# Side-chain requirements of a minibinder against RimM

The target is ribosome maturation factor RimM from *Dehalococcoides mccartyi*: MTQEEEYILIGKVLGVWGINGGLKIEVLTDFPERFDAGNELLIGRAPYTISQTSWQKAQVIVHLSEITGIDAAEELSGAQVEIPAAALKKLPKGVYYDFQLIGLEVTDLSGNRIGQIKEILHMPSNDIYVSSYGAKEALIPAVKDVVKEINLQKGQVIIDPIPGLLD

The starting binder has 71 residues: RRRRRRRNKERNKDYVSYISDSPEERLENLIFIEALKLAAQIAKERGITDRDELAEILAEIFEMLMEMARQ

Folding the sequences together gives this model.
């Protein structure tokens, strides 16, 4: 197990907030409850406990039990905010973390290789999985009419391609 | 739905994706498929390779087709 596989990025410290060492954090998670008071975070790979949380639209302000002043908080400015992979929530059927999908091999219904997922485009209505095979690229809509199976154990996604998508 | 558009190439971010499979979303999903095909064709014809520009074209086409379906 590598260090990158052990930790999941959920935010980035933008700077210090207030005179009591609060941290303004850019949010990089679909689960805002990760920042609830009482939760543990890794900041710069060191553990911290959230004592207070407040929200400013897409940004969160946290106070940490271990940090009581501006100077200590400033040392965390710019640091990555992470959680251990063991803290990941179990997801309902048909819902996947992006990291589970990136790197999967994509095949059509006949077993022909389409490529490997390299990027996910999160659109307001539906996601798109960007698959690459050499210089070729496929834009795969994350809908059941196209994506027929995701097998994480085999590392495989089976699609029913639509005309024009694979060119 | 009002999710913000974003891109993700990194394996360590705490983002999720779901496969739309509900009958209530089926018409919207079919329209999305058609919008994606049109956006991809337009991008190819115009030589557009920027991913953000493709996504803007897709969003515009999708909203246009959805409005036509609502009448």
């Amino acid at each position: 197990m590598t260090q990158e596989e052990e930790y999941i990025l959920i935010g980035k410290v933008l700077g210090v907030w207030g005179i009591n060492g609060g941290l303004k954090i850019e949010v990089l998670t679909d689960f805002p409850e990760r920042f609830d008071a009482g939760n543990e975070l890794l900041i710069g790979r060191a553990p911290y406990t959230i004592s207070q949380t407040s929200w400013q639209k897409a940004q969160v302000i946290v106070h940490l039990s271990e940090i009581t002043g501006i100077d200590a908080a400033e040392e965390l400015s710019g640091a990555q905010v992470e959680i251990p992979a063991a803290a990941l929530k179990k997801l309902p059927k048909g819902v996947y973390y992006d990291f589970q999908l990136i790197g999967l091999e994509v095949t059509d219904l006949s077993g022909n290789r389409i490529g490997q997922i390299k990027e996910i485009l999160h659109m307001p209505s539906n996601d798109i999985y960007v698959s690459s095979y050499g210089a070729k690229e496929a834009l795969i809509p994350a809908v059941k009419d196209v994506v027929k199976e995701i097998n994480l154990q085999k590392g495989q996604v089976i699609i029913d391609p639509i005309p024009g998508l694979l060119d | 739905r009002r999710r913000r558009r974003r891109r993700n190439k990194e394996r360590n971010k705490d983002y999720v994706s779901y496969i739309s499979d509900s009958p209530e979303e089926r018409l919207e999903n079919l329209i999305f498929i058609e919008a994606l095909k049109l956006a991809a064709q337009i991008a190819k014809e115009r030589g557009i390779t920027d991913r953000d520009e493709l996504a803007e074209i897709l969003a515009e086409i999708f909203e246009m087709l959805m409005e036509m379906a609502r009448q």

The site is extended. A short binder strand pairs with target Ile120 and His122, and the long loop after it runs past target Leu9, Asp30 and Tyr96 to Lys144. Two binder helices cover a largely hydrophobic surface including target Met123, Ile128 and Pro141. Nothing here is measured: structures and effects on binding alike are model predictions. Each mutant is built from, and compared with, the best design so far, called the parent.

## 1. Isoleucine 19 to tyrosine

Should isoleucine 19 to tyrosine be adopted, the target is expected to be held more weakly. In the binder's loop, Ile19 sits among target Tyr129, Ala142, Val143, Val147 and Ile150. Tyrosine reaches target Tyr96 but loses Tyr129, Val147 and a backbone hydrogen bond to Gly94, suggesting that the ring fits this pocket poorly.

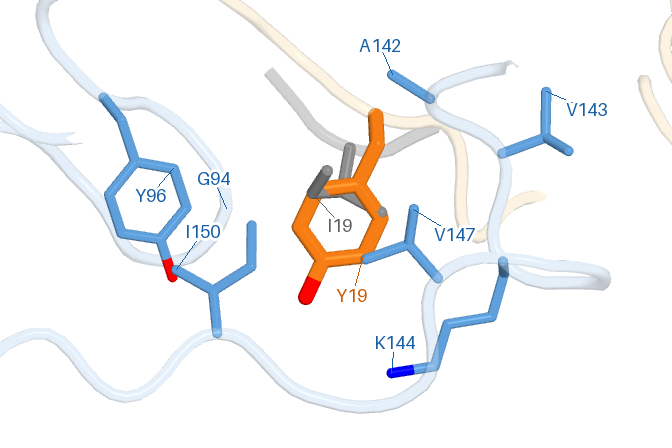
Isoleucine 19 (gray) to tyrosine (orange), with target residues including Tyr96, Val143, Val147 and Ile150 in blue. Only one of the repeated predictions is pictured each time, with dashes for its possible hydrogen bonds; only those that persist from model to model count as bonds in the text.

## 2. Arginine 1 to valine

Arginine 1 to valine is predicted to preserve affinity, so the parent stands. The binder's terminal arginine only grazes target Pro124 and Ser125, and valine finds no lasting partner, so there is probably little to lose.

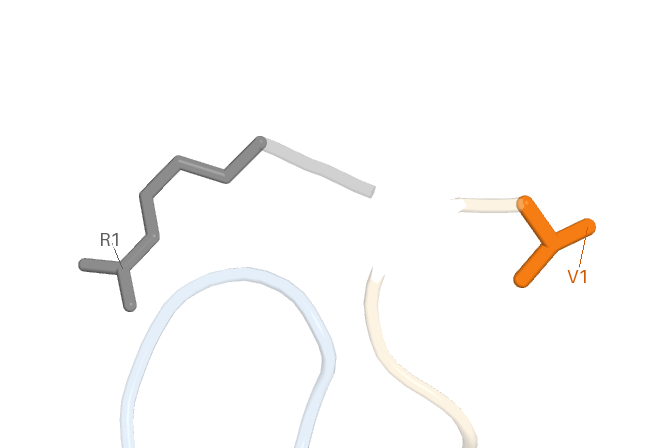
Arginine 1 to valine, with the old binder superposed on the new pose and no target residue near enough to draw.

## 3. Arginine 5 to tyrosine

With arginine 5 to tyrosine, computed affinity increases, and this mutant becomes the parent. Both side chains rest against target Met123, just ahead of the binder's strand. An aromatic ring may suit methionine better while thinning a crowded run of positive charges. Binder Leu36 also gains contact with target Ile128.

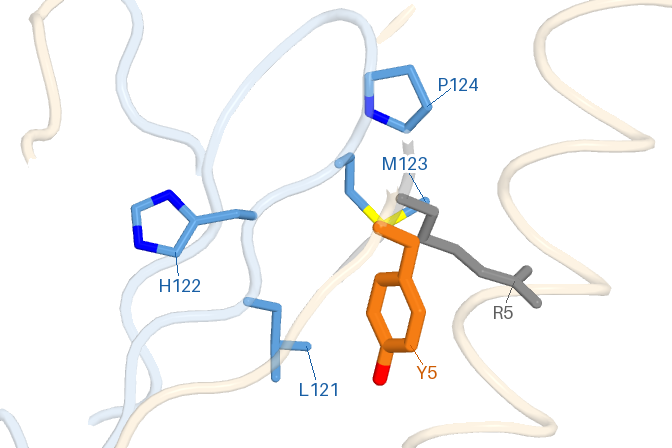
Arginine 5 to tyrosine, beside target Leu121, His122, Met123 and Pro124.

## 4. Arginine 51 to leucine

Modelled affinity following arginine 51 to leucine turns out about the same, and the edit is dropped. From the binder's second helix, arginine forms salt bridges with target Glu119 and Glu137 and touches Leu121 and Val130. Leucine keeps only the Leu121 contact, which implies that the bridges bring little net benefit.

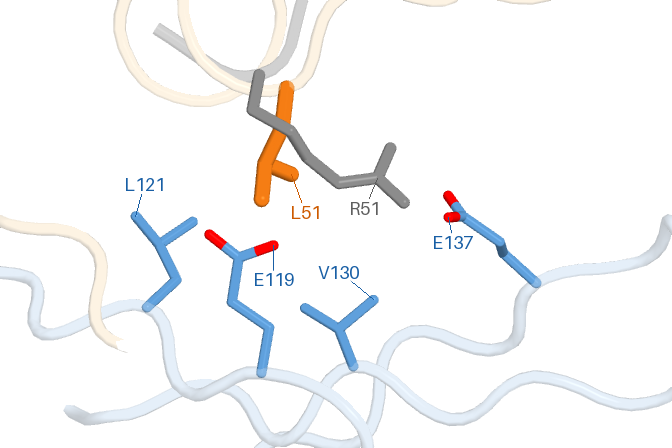
Arginine 51 to leucine, with target Glu119, Leu121, Val130 and Glu137.

## 5. Alanine 40 to leucine

If alanine 40 is changed to leucine, the target is predicted to be held about as tightly. Alanine, in the binder's first helix, makes no stable target contact, and leucine merely brushes target Leu139 and Gly164, apparently too lightly to matter. Alanine stays.

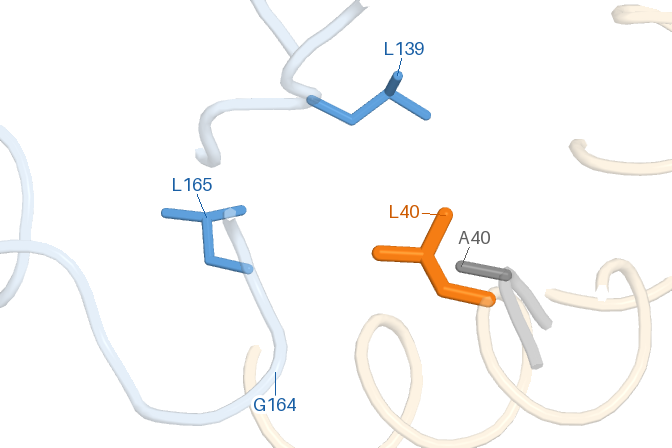
Alanine 40 to leucine, near target Leu139, Gly164 and Leu165.

## 6. Aspartate 14 to leucine

Aspartate 14 to leucine is predicted to lower affinity and is set aside. This binder loop aspartate forms a hydrogen bond with target Thr29 and a salt bridge with Arg34. Leucine retains backbone bonding and adds packing against target Leu88 and Tyr97, but this seemingly cannot replace the side chain's polar interactions.

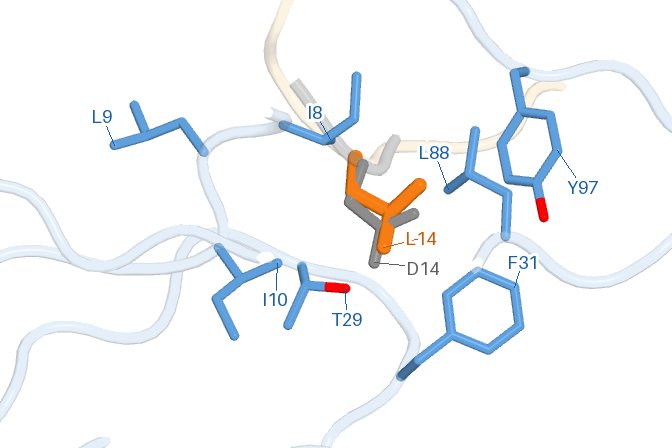
Aspartate 14 to leucine, among target Ile8, Ile10, Thr29, Phe31, Leu88 and Tyr97.

## 7. Asparagine 12 to tyrosine

With asparagine 12 to tyrosine, computed affinity falls below that of the parent, which is retained. The binder loop keeps its backbone hydrogen bond to target Leu9, and the ring adds packing there. Farther along, binder Ile19 loses its bond to target Gly94, but the contacts offer no clear explanation.

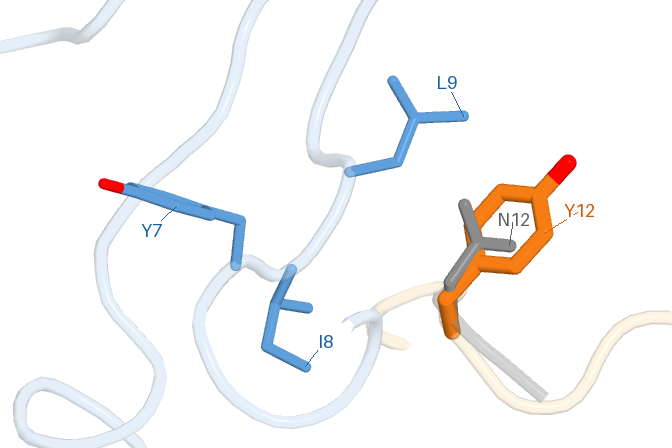
Asparagine 12 to tyrosine, alongside target Tyr7, Ile8 and Leu9.

## 8. Lysine 9 to tyrosine

Predicted affinity after lysine 9 to tyrosine is essentially unchanged, so lysine remains. Either residue on the binder's strand lies against target Glu119. Lysine forms no salt bridge there, which may be why its charge is dispensable.

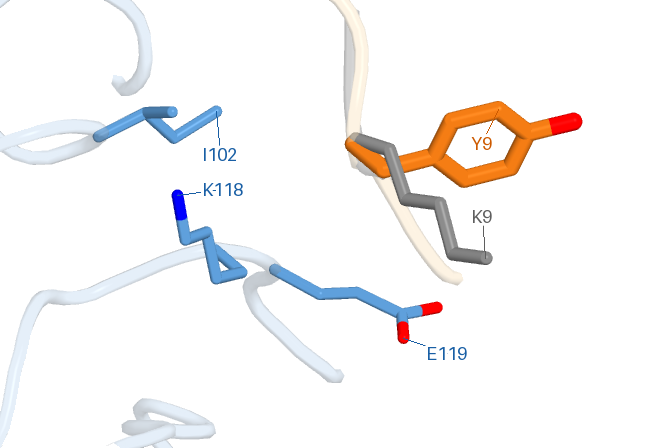
Lysine 9 to tyrosine, with target Ile102, Lys118 and Glu119.

## 9. Arginine 6 to threonine

Should arginine 6 to threonine be made, the target is expected to be held about equally tightly; the parent therefore stays. The binder's strand loses a salt bridge to target Asp30 but keeps its packing and backbone pairing with His122. Binder Arg1 now pairs with target Asp30, possibly compensating.

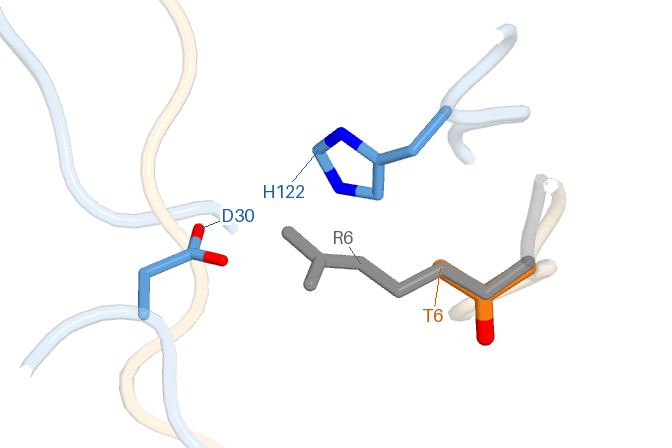
Arginine 6 to threonine, with target Asp30 and His122.

## 10. Arginine 11 to phenylalanine

Arginine 11 to phenylalanine is modelled as affinity-preserving and is not carried forward. This binder loop position gives up hydrogen bonds to the backbone of target Phe99 and Ile102, while the ring lies against both and against target Met1 and Gln3. The exchange appears roughly even.

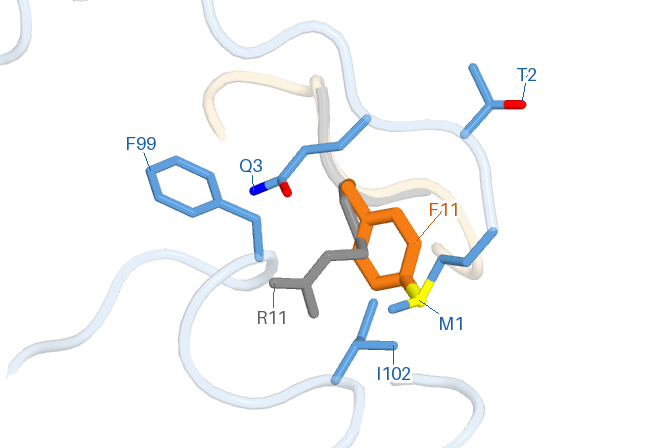
Arginine 11 to phenylalanine, near target Met1, Gln3, Phe99 and Ile102.

## 11. Isoleucine 33 to valine and arginine 51 to leucine

With both isoleucine 33 to valine and arginine 51 to leucine, computed affinity roughly matches the parent's, and neither edit is kept. In the binder's first helix, valine retains target Ile162 and trades Val143 and Val146 for Pro141. Binder Leu51 again lacks the salt bridges, this time touching target Val130. The helices seem to tolerate modest repacking.

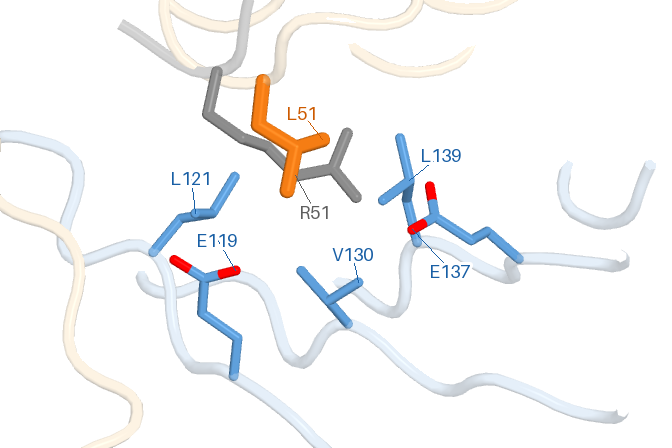
Arginine 51 to leucine, with target Glu119, Leu121, Val130, Glu137 and Leu139.

## 12. Arginine 7 to histidine

Modelled affinity following arginine 7 to histidine comes out level, leaving the parent in place. On the binder's strand, a hydrogen bond replaces the salt bridge to target Glu119, and packing against Glu119 and Leu121 persists. A polar partner may be sufficient here.

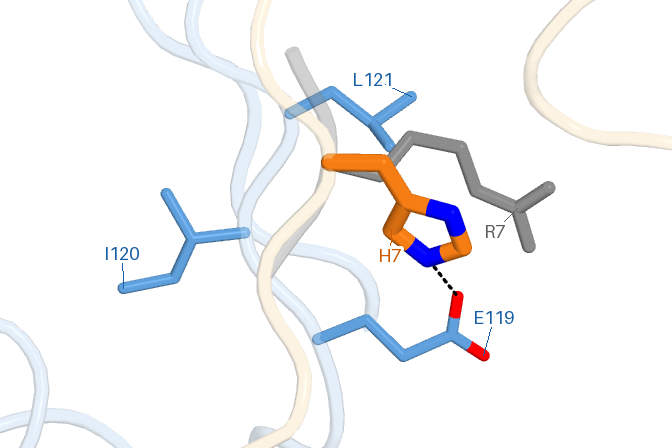
Arginine 7 to histidine, beside target Glu119, Ile120 and Leu121.

## 13. Glutamate 10 to glycine

If glutamate 10 is changed to glycine, the target is predicted to be held slightly more tightly, making this the new parent. Both residues only skim target Ile102, so direct contacts do not explain the gain. Glycine may ease the backbone's exit from the binder's strand, where Asn8 gains packing against target Asp98.

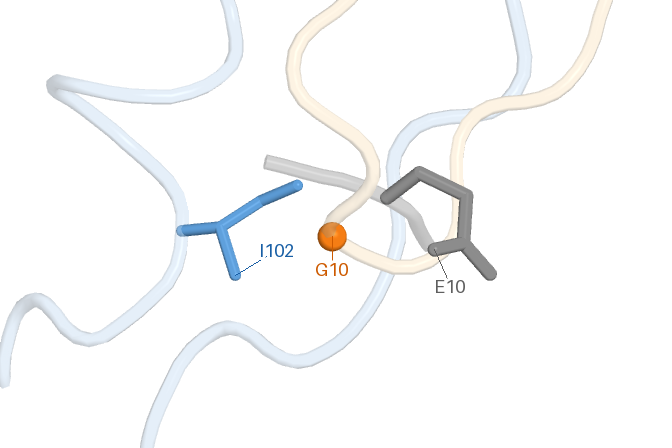
Glutamate 10 to glycine, near target Ile102.

## 14. Arginine 11 to glycine and valine 16 to alanine

The mutant combining arginine 11 to glycine and valine 16 to alanine is predicted to enhance affinity slightly, and both loop edits are kept. In this parent, Arg11 has no persistent target contact, and glycine makes only glancing ones. Binder Ala16 keeps target Phe31 and a backbone hydrogen bond to Asp30, but loses Leu91, Val95, Tyr96 and Tyr97. New backbone bonds join binder Gly10 to target Lys118, and binder Asp14 to target Leu28 and Thr29. Smaller residues may let the loop settle, although neither edit can be credited alone.

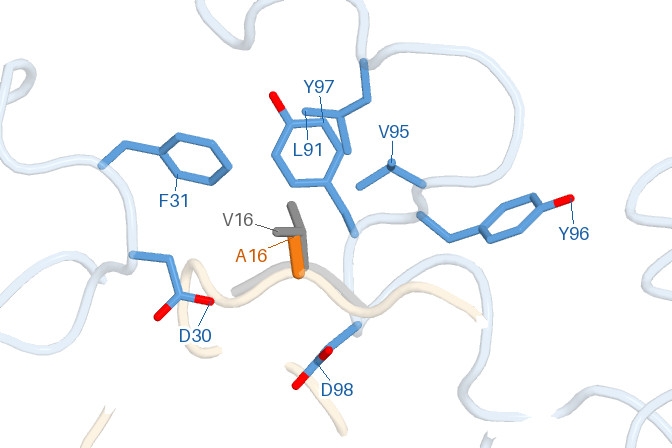
Valine 16 to alanine, among target Asp30, Phe31, Leu91, Val95, Tyr96 and Tyr97.

## The resulting design and the target's preferences

The best design carries Tyr5, Gly10, Gly11 and Ala16, and its predicted binding is far better than that of the start: RRRRYRRNKGGNKDYASYISDSPEERLENLIFIEALKLAAQIAKERGITDRDELAEILAEIFEMLMEMARQ

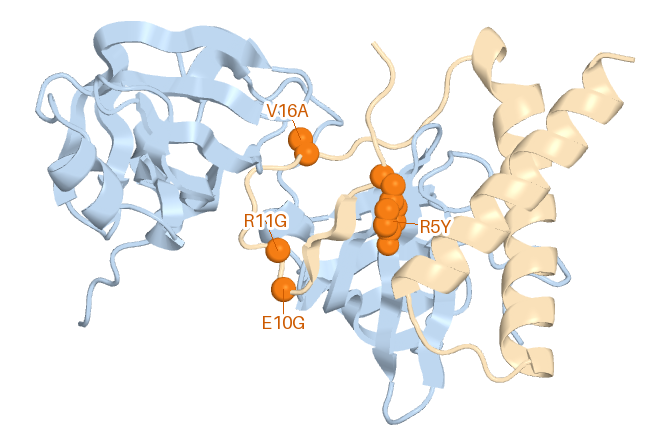
The final complex, with the target in pale blue, the binder in pale orange and side chains that differ from the start as orange spheres.

The predictions favor a binder that follows RimM through backbone hydrogen bonds, with selected side chains as anchors. These are aspartate at position 14, facing target Thr29 and Arg34; a branched aliphatic residue at 19, beside target Val147 and Ile150; and tyrosine rather than arginine at 5, on target Met123. Binder Phe32, Ile33, Leu36 and Leu58 supply hydrophobic packing from the helices, though of these only position 33 is varied here.

Small residues are mildly favored at binder position 10 and, jointly, at 11 and 16. Positive charge appears individually dispensable at 1, 6, 7, 9 and 51. The edits to avoid, according to the predictions, all lie in the binder's long loop: tyrosine at 12 or 19, and leucine in place of Asp14.